The target is a YceI-like domain-containing protein from Alkalimonas.

Target sequence: MKALFSSLALLVSLSTQASWQLDNSQSRLDFVSLKNEVAAEVHQFSQLKGHWQDDGSLSIEIAVAGLQTHIPIRDDRMWQYLFQLDDYPLITATGTVSPDAVADLAVGSSKSLRVPLQLTIVGQSQRVQSEVLVTRLGESTIQVHTQAPVMVNGAQFGLTEGLNRLRDLAGLQSINPMVPVTFTVRFEK

Starting minibinder sequence: SRFTEEDIEQLRRIIRWGRLAIEFELSIAESQGMSPEEVVREVRKIIEKFAQAVENFLIDVLENQ

Computed backbone of the complex, before any changes:
């Protein structure tokens, strides 16, 4: 009688497998800083992770440490004063997109979507709209990129003090808190 | 001393930020099933980026003595 209960020792380590996984090697995110009203520079986040599940849930993680401005002191200043990397290592974007939105998309075809996202930067969350083109590259591959930039207002994330600190450290007249964002993300199944 | 405590703290930050970048890359590798060659290549790129950041910081400190 005792042996029956001893035979059911079950350790289950379940890994959640999303239906679509972001391929970081085929994905990138760019953003534009506008300095002194006339000088625009493009910066990059290169370390992304994400999934899009069958229930429609979409989750993207962006490593703040993956920032690339190609000027090392600027990376350091942005990590320390703008993004506060030690406290907020991730930027996240979440949303819900029904898989039905692309169910009829043939290989080689594209479709425009408007995707509402909840964007979290330095622990502050805001809703943004992303206008994207979705292309089916293969039966198990889709690519998503912005048709129009996502306009991110840094002031809505409490970033004004950090932007002012960066402005002062760089000897600039201004840094615009409005930040255009573009991306290409590829999902694989 | 050639290096202030603030200089040492900044060096510590750069190294810690490099560690965070590597840890995130390893989480990407797990979620995407990256090959060993891909993992080593991507981690090497991160190491090179932060090694360059350390070099540039040290050059700045030493040349502004």
């Amino acid at each position: 009688m005792k042996a029956l209960f001893s035979s059911l020792a079950l350790l289950v380590s379940l890994s959640t497998q999303a239906s679509w996984q972001l391929d970081n090697s085929q994905s990138r995110l760019d953003f534009v800083s506008l300095k002194n009203e006339v000088a625009a520079e493009v910066h990059q986040f290169s370390q992304l992770k994400g999934h899009w599940q069958d229930d429609g849930s979409l989750s993207i993680e962006i490593a703040v440490a993956g920032l690339q401005t190609h000027i090392p002191i600027r990376d350091d200043r942005m990590w320390q004063y703008l993004f506060q990397l030690d406290d907020y290592p991730l930027i996240t974007a979440t949303g819900t997109v029904s898989p039905d939105a692309v169910a009829d998309l043939a290989v080689g075809s594209s479709k425009s979507l408007r995707v509402p996202l909840q964007l979290t930067i330095v622990g502050q969350s805001q809703r943004v709209q992303s206008e994207v083109l979705v292309t089916r590259l293969g039966e198990s591959t889709i690519q998503v990129h912005t048709q129009a930039p996502v306009m991110v207002n840094g002031a809505q994330f409490g970033l004004t003090e950090g932007l002012n600190r960066l402005r002062d450290l760089a000897g600039l007249q201004s840094i615009n808190p409005m930040v255009p964002v573009t991306f290409t993300v590829r999902f694989e199944k | 001393s050639r290096f202030t405590e603030e200089d040492i703290e900044q060096l510590r930050r750069i190294i810690r930020w490099g560690r965070l970048a590597i840890e995130f890359e390893l989480s990407i590798a797990e979620s995407q099933g990256m090959s060993p060659e891909e993992v080593v290549r991507e981690v090497r790129k991160i190491i090179e980026k932060f090694a360059q950041a350390v070099e540039n910081f040290l050059i700045d400190v030493l040349e502004n003595q």

All structures and binding outcomes here are computed, not measured.

The first round makes the binder edits Arg16Lys, Ile28Tyr and Lys49Leu. In helix 1, Arg16 forms a salt bridge with target Asp86, and Ile28 rests against target Asn24, Gln47 and Lys49. The binder's own Lys49, in helix 2, meets target Trp79 and the Leu67 backbone. Is predicted binding increased, decreased or unchanged?

Greatly decreased. The variant cannot be placed reliably on the target, so no contacts explain the loss. The starting design remains the parent, the design on which edits are made and judged.

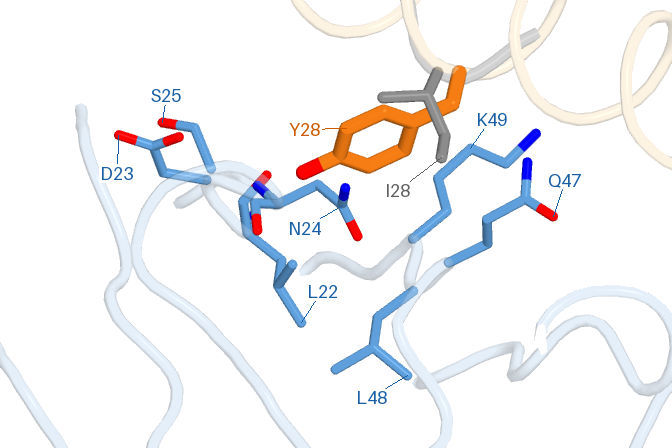
Ile28Tyr, with the variant laid onto the parent's pose near target Asn24, Gln47 and Lys49, showing the old side chain in gray, the new in orange and target residues in blue. These views use one predicted model apiece and draw its polar contacts as dashes; the description keeps to bonds found in a majority of the models.

Binder Phe24 lies against target Gln47, Leu48, Lys49, Glu61, Ala63 and Leu90, mostly strand residues. Nearby, binder Glu25 hydrogen-bonds to target Gln47, and Ser31 grazes target Lys49. Does a variant with Phe24Tyr, Glu25Asp and Ser31Asp lose affinity?

Yes, predicted affinity is lost. Tyr24 hydrogen-bonds to target Glu61 but leaves Leu48, and the shorter Asp25 hardly reaches Gln47. These losses may outweigh new salt bridges from Asp31 to target Lys49 and from binder Lys49 to target Asp75.

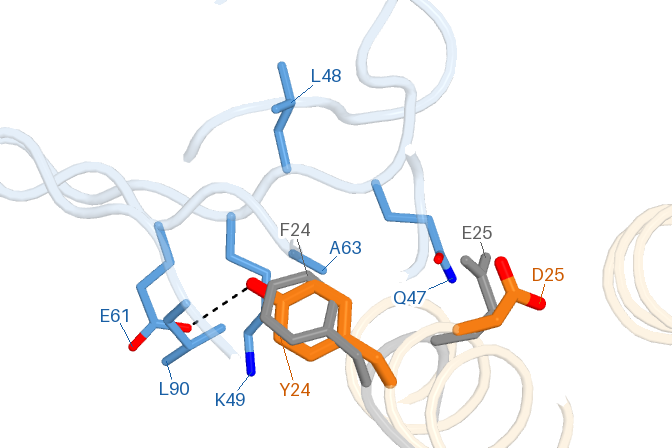
Phe24Tyr and Glu25Asp beside target Gln47, Leu48 and Glu61.

Binder Trp17, in helix 1, covers target Asp76, Trp79, Gln80 and Leu85 and hydrogen-bonds to Asp86. What is the verdict on Trp17Gln: tighter, looser or the same binding?

Looser, by prediction. Gln17 still meets target Trp79 and Leu85 and bonds to the Ala65 backbone, but gives up the other contacts. A slim polar side chain probably covers this hydrophobic patch less well than an aromatic ring.

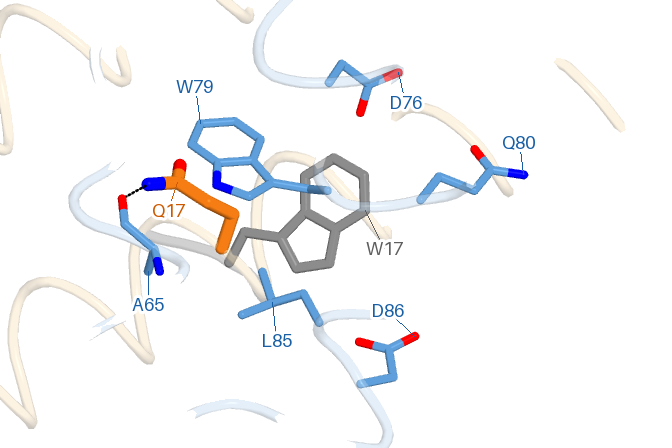
Trp17Gln among target Ala65, Trp79, Leu85 and Asp86.

Binder Ala21 makes a backbone hydrogen bond with target Gln47, Phe24 covers the target's strands, and Ser27 hydrogen-bonds to target Lys49. Do Ala21Ser, Phe24Tyr and Ser27Pro together leave binding increased, decreased or unchanged?

Predicted binding is sharply decreased, and no dependable bound arrangement emerges. Proline lacks the backbone hydrogen that a helix relies on, so Pro27 may distort helix 1, though this round does not isolate it.

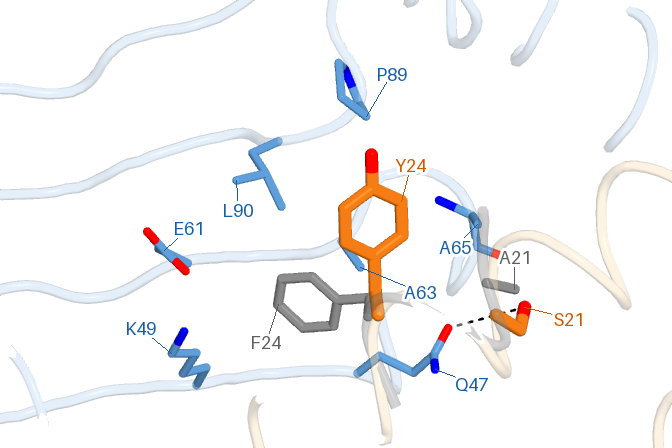
Phe24Tyr and Ala21Ser with target Gln47, Glu61, Ala65 and Leu90.

Binder Ser31, in helix 1, only brushes target Lys49. Does the Ser31Asn variant lose affinity?

No, computed affinity is roughly preserved. Asn31 hydrogen-bonds to target Gln21 and leans on target Lys49, but these polar contacts may do little more than replace contacts with water. The edit is not kept.

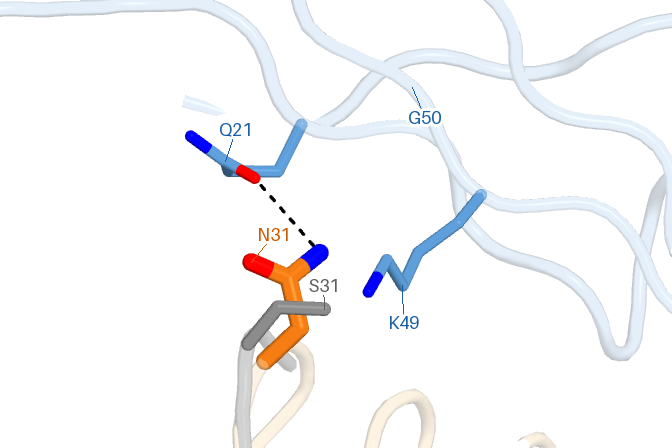
Ser31Asn near target Gln21, Lys49 and Gly50.

Along helix 1, binder Arg13 rests on target Gln80, Ala21 has its backbone bond with target Gln47, and Ser31 skims target Lys49. Is binding tighter, looser or the same with Arg13Gln, Ala21Ser and Ser31Tyr?

Much looser in the prediction. Gln13 trades target Gln80 for a hydrogen bond to Asp86, Ser21 adds one to Gln47, and Tyr31 meets target Gln21 and His51 while bonding to the Leu22 and Gly50 backbones. Binder Gln32 shifts a bond from Leu22 to Asp23. These contacts do not explain so large a drop, although removing a positive charge near target aspartates may contribute.

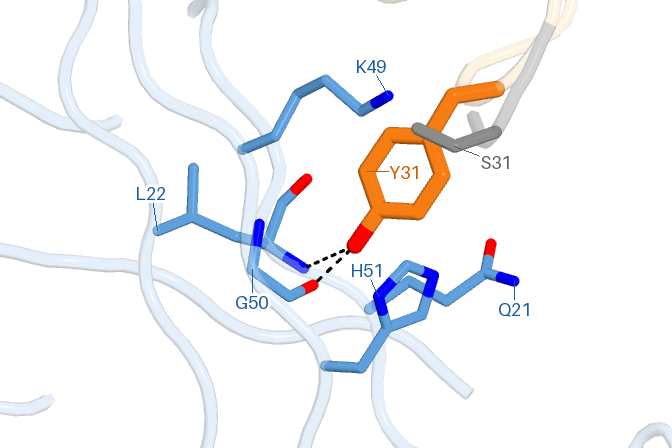
Ser31Tyr beside target Gln21, Leu22, Gly50 and His51.

Binder Gln10, in helix 1, makes only glancing contact with Asp76 and Gln80 on a target helix. Is binding increased, decreased or unchanged by Gln10Glu?

Decreased, as modelled. Glu10 puts a negative charge close to target Asp76, and binder Ile28 loses contact with target Lys49. Since glutamine and glutamate are nearly the same size, repulsion is the likely cause.

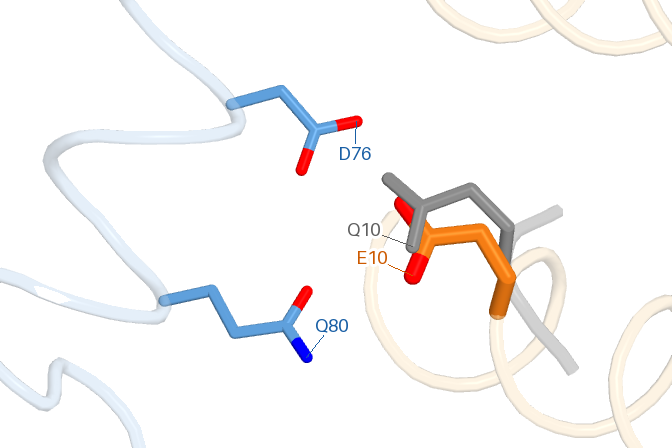
Gln10Glu with target Asp76 and Gln80.

Binder Glu25 reaches from helix 1 to hydrogen-bond with target Gln47. Does the Glu25Ser variant lose affinity?

Yes, it is predicted to. Ser25 scarcely contacts Gln47, and the bond is gone. Aspartate also fell short here, suggesting that the position needs glutamate's length.

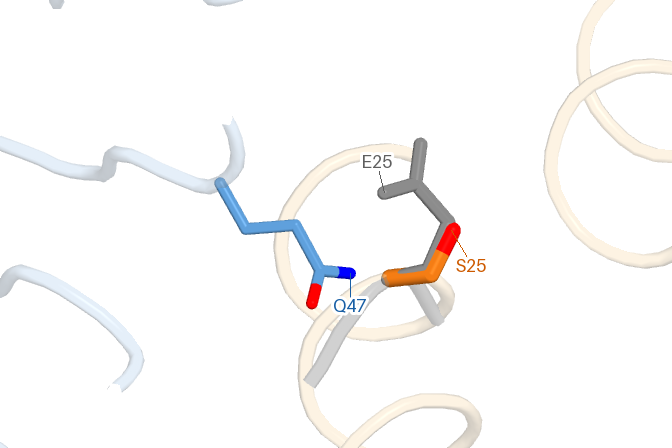
Glu25Ser opposite target Gln47.

Binder Gln10 sits at the fringe of target Asp76 and Gln80. What is the verdict on Gln10Tyr: tighter, looser or the same?

About the same predicted binding. Tyr10 lies against target Asp76 and hydrogen-bonds to it, while binder Arg13 gains a bond to target Gln80. The position seems to tolerate a large neutral side chain without rewarding it, and the parent stays.

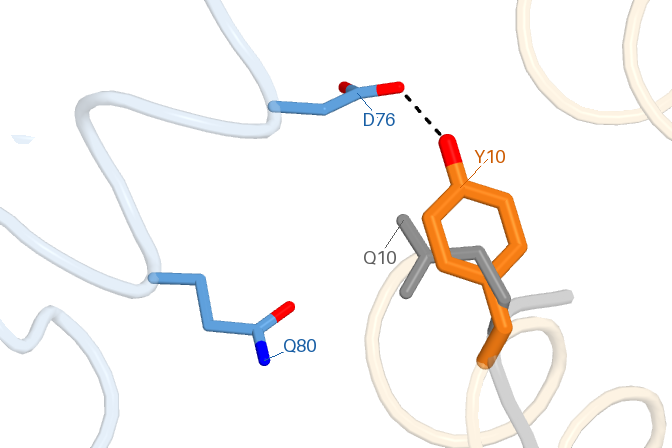
Gln10Tyr with target Asp76 and Gln80.

This round combines Trp17Tyr, Gln32Glu and Lys49Arg. Binder Trp17 covers the patch around target Trp79 and Leu85, and Gln32 touches target Asp23 and bonds to the Leu22 and Asn24 backbones. Binder Lys49 meets target Trp79 and the Leu67 backbone. Is binding increased, decreased or unchanged?

Predicted binding is increased, and all three edits pass into the new parent. Tyr17 holds on to target Trp79 and Leu85, while Arg49 lies along target Gln68 and bonds to the Ala65 backbone. Glu32 keeps the Asn24 bond but sits near the like charge of Asp23. Binder Arg13 and Ser31 gain hydrogen bonds to target Gln80 and Gln21, respectively. Retaining an aromatic ring and adding arginine's reach may help, but no edit can be credited alone.

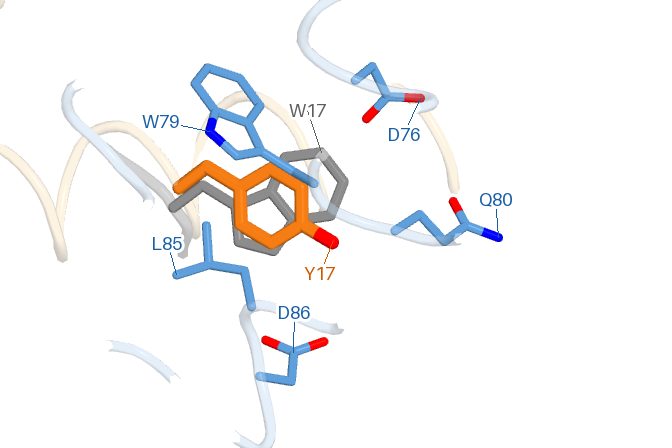
Trp17Tyr among target Asp76, Trp79, Gln80, Leu85 and Asp86.

In this parent, binder Phe24 still spans target Gln47, Leu48, Lys49, Glu61, Ala63 and Leu90. Does the Phe24Val variant lose affinity?

Yes, the predicted loss is large. Val24 reaches only Gln47 and Ala63. Binder Ser31 also slips off target Lys49, and Arg49 loses its bond to target Ala65. Hydrophobicity alone is apparently insufficient where a broad ring covered the surface.

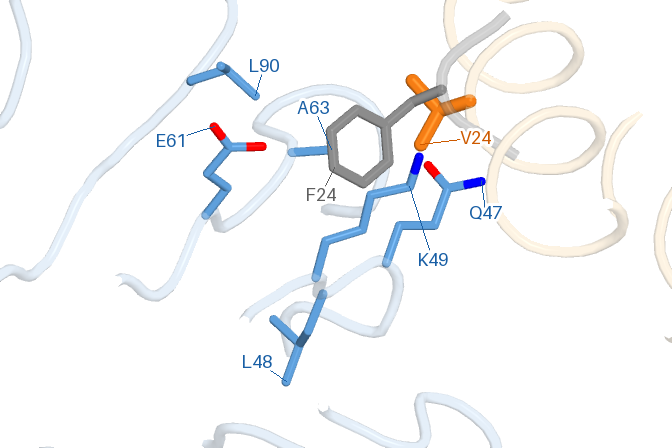
Phe24Val facing target Gln47, Leu48, Ala63 and Leu90.

Binder Leu20 touches target Leu85, Ile28 sits by target Asn24 and Gln47, and Phe50, in helix 2, rests on target Trp79. Do Leu20Val, Ile28Tyr and Phe50Tyr give tighter, looser or the same binding?

Far looser, by prediction, with no trustworthy placement from which to read contacts. Both variants carrying Ile28Tyr have behaved this way, hinting that the ring is too bulky there, but each included other edits.

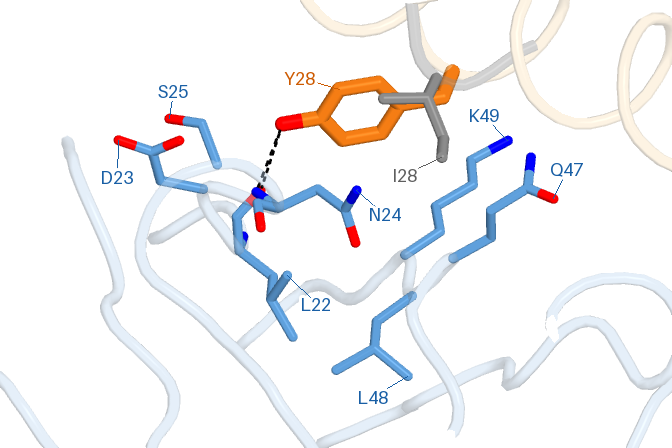
Ile28Tyr near target Asn24, Gln47 and Lys49.

Binder Ala53, in helix 2, just grazes target Pro72. Is binding increased, decreased or unchanged by Ala53Met?

Increased in the prediction, and the edit joins the parent. Met53 settles against target Pro72 and Trp79, and binder Arg49 gains a salt bridge with target Asp75. The long, flexible, nonpolar side chain probably fills space that alanine left empty.

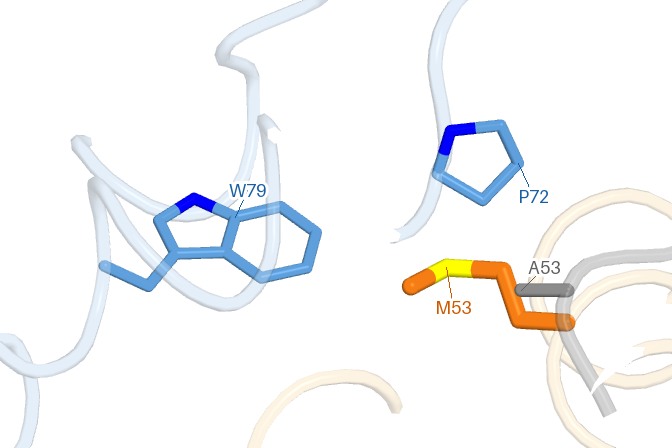
Ala53Met beside target Pro72 and Trp79.

Binder Tyr17 contacts target Trp79 and Leu85, Met53 contacts target Pro72 and Trp79, and Asn56, in helix 2, brushes that proline. Does a variant with Tyr17Leu, Met53Tyr and Asn56Trp lose affinity?

Yes, computed affinity falls steeply. Leu17 keeps the same partners, Tyr53 adds a hydrogen bond to target Asp75, and Trp56 meets target Pro72, Ile73 and Asp76. However, binder Leu20 leaves target Leu85, and Arg49 loses both its salt bridge and its contact with target Trp79. The bulky rings may push neighbors out of position, and losing the ring at 17 may also matter.

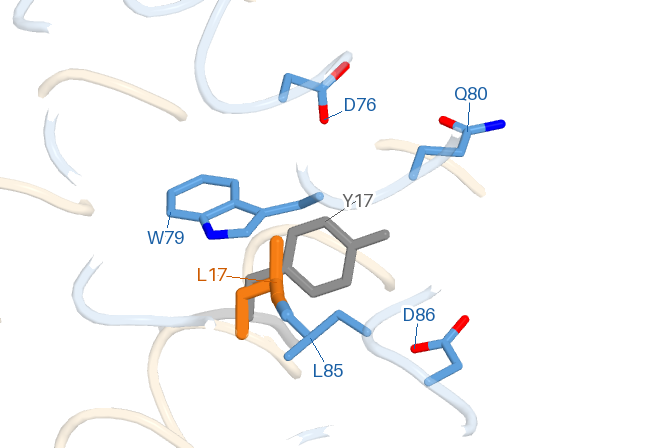
Tyr17Leu among target Trp79, Gln80 and Leu85.

Binder Ser27, in helix 1, hydrogen-bonds to target Lys49. What is the verdict on Ser27Arg: tighter, looser or the same?

Expected binding is about the same. Arg27 forms a salt bridge with target Glu61 but also lies against the positive target Lys49, so attraction and repulsion plausibly cancel. The parent keeps serine.

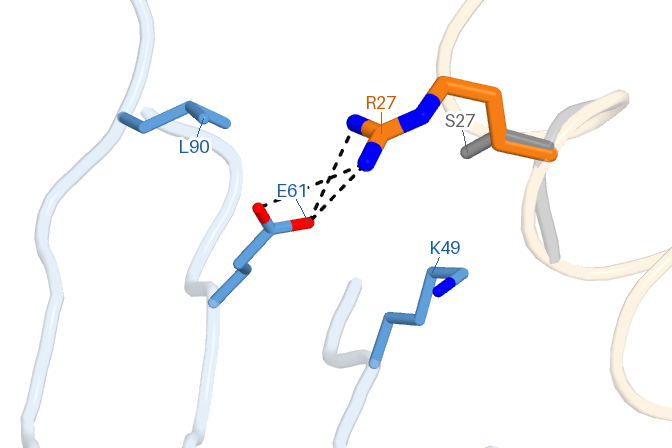
Ser27Arg near target Lys49, Glu61 and Leu90.

Binder Ala21 has a backbone bond with target Gln47, and Glu32 sits against target Asp23 and Asn24. Binder Arg49 engages target Gln68, Asp75, Trp79 and the Leu67 backbone. With Ala21Leu, Glu32Ser and Arg49Asn, is binding increased, decreased or unchanged?

Greatly decreased, as modelled. Leu21 fits against target Gln47, Ala65 and Gly66, but Ser32 and Asn49 hardly reach the target. Binder Arg13 and Leu20 also lose target Gln80 and Leu85, respectively. The shorter side chains probably cost useful anchors, though the larger leucine could also be shifting the helix.

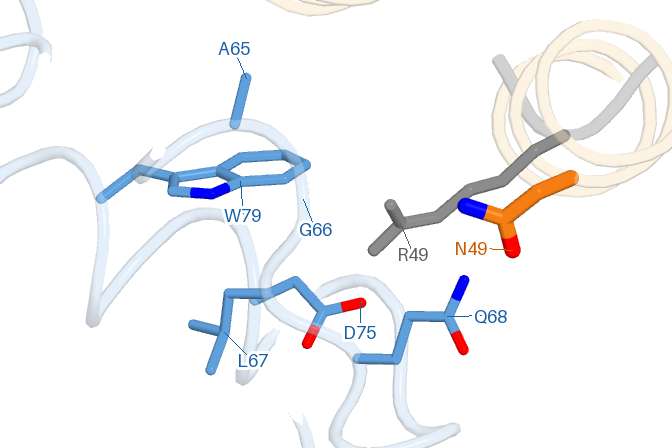
Arg49Asn with target Leu67, Gln68, Asp75 and Trp79.

Binder Tyr17 rests on target Trp79 and Leu85, Phe24 covers the target's strands, and Glu32 adjoins target Asp23 and Asn24. Does a variant with Tyr17Arg, Phe24Met and Glu32Gln lose affinity?

Yes, predicted affinity is lost. Arg17 keeps tyrosine's partners and adds salt bridges to target Asp76 and Asp86, but binder Arg13 loses its own bridge to Asp76. Gln32 regains the target Leu22 backbone, while Met24 misses target Leu48, Glu61 and Leu90. Reduced coverage at 24 and competition between the arginines are plausible causes that this round cannot separate.

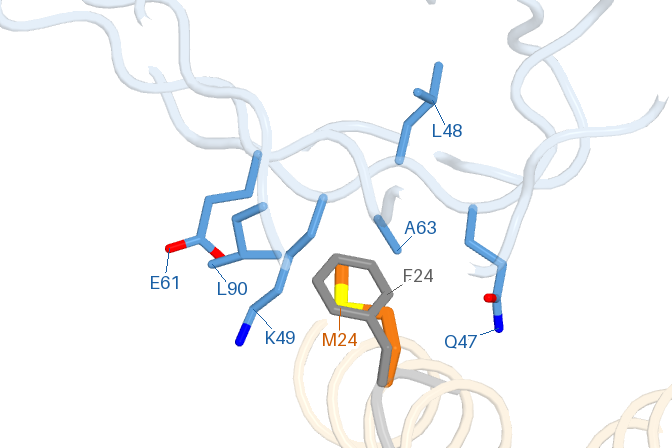
Phe24Met facing target Gln47, Leu48, Glu61 and Leu90.

The best design overall carries Trp17Tyr, Gln32Glu, Lys49Arg and Ala53Met. It is predicted to bind far better than the starting design, and its interface is modelled with confidence.

Final sequence: SRFTEEDIEQLRRIIRYGRLAIEFELSIAESEGMSPEEVVREVRKIIERFAQMVENFLIDVLENQ

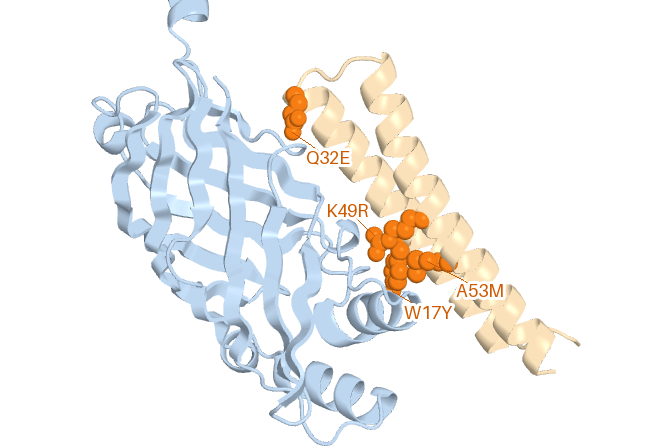
The whole final complex, with the target pale blue, the binder pale orange and side chains that differ from the start as orange spheres.

Against this target, the predictions favor a binder that covers two patches. On the strands around target Leu48 and Ala63, they favor phenylalanine at binder position 24. Around target Pro72, Trp79 and Leu85, they favor an aromatic ring at 17 and methionine at 53, supported by binder Leu20 and Phe50.

Around these patches, they favor polar side chains long enough to reach their partners: binder Glu25 for target Gln47, and binder Arg13, Arg16 and Arg49 for target Asp76, Asp86 and Asp75, respectively. The arginines were changed only alongside other edits, so their individual worth is less certain. Glutamate or glutamine at binder position 32 reaches the target Asn24 backbone, while extra polar contacts from 10, 27 or 31 bring no clear gain.

The predictions disfavor a negative charge at binder position 10, glutamine at 17, and shorter side chains at 24 or 25. With less certainty, because the edits came in groups, they also argue against tyrosine at 24 or 28, proline within helix 1, short residues at 32 and 49, and bulky rings at both 53 and 56.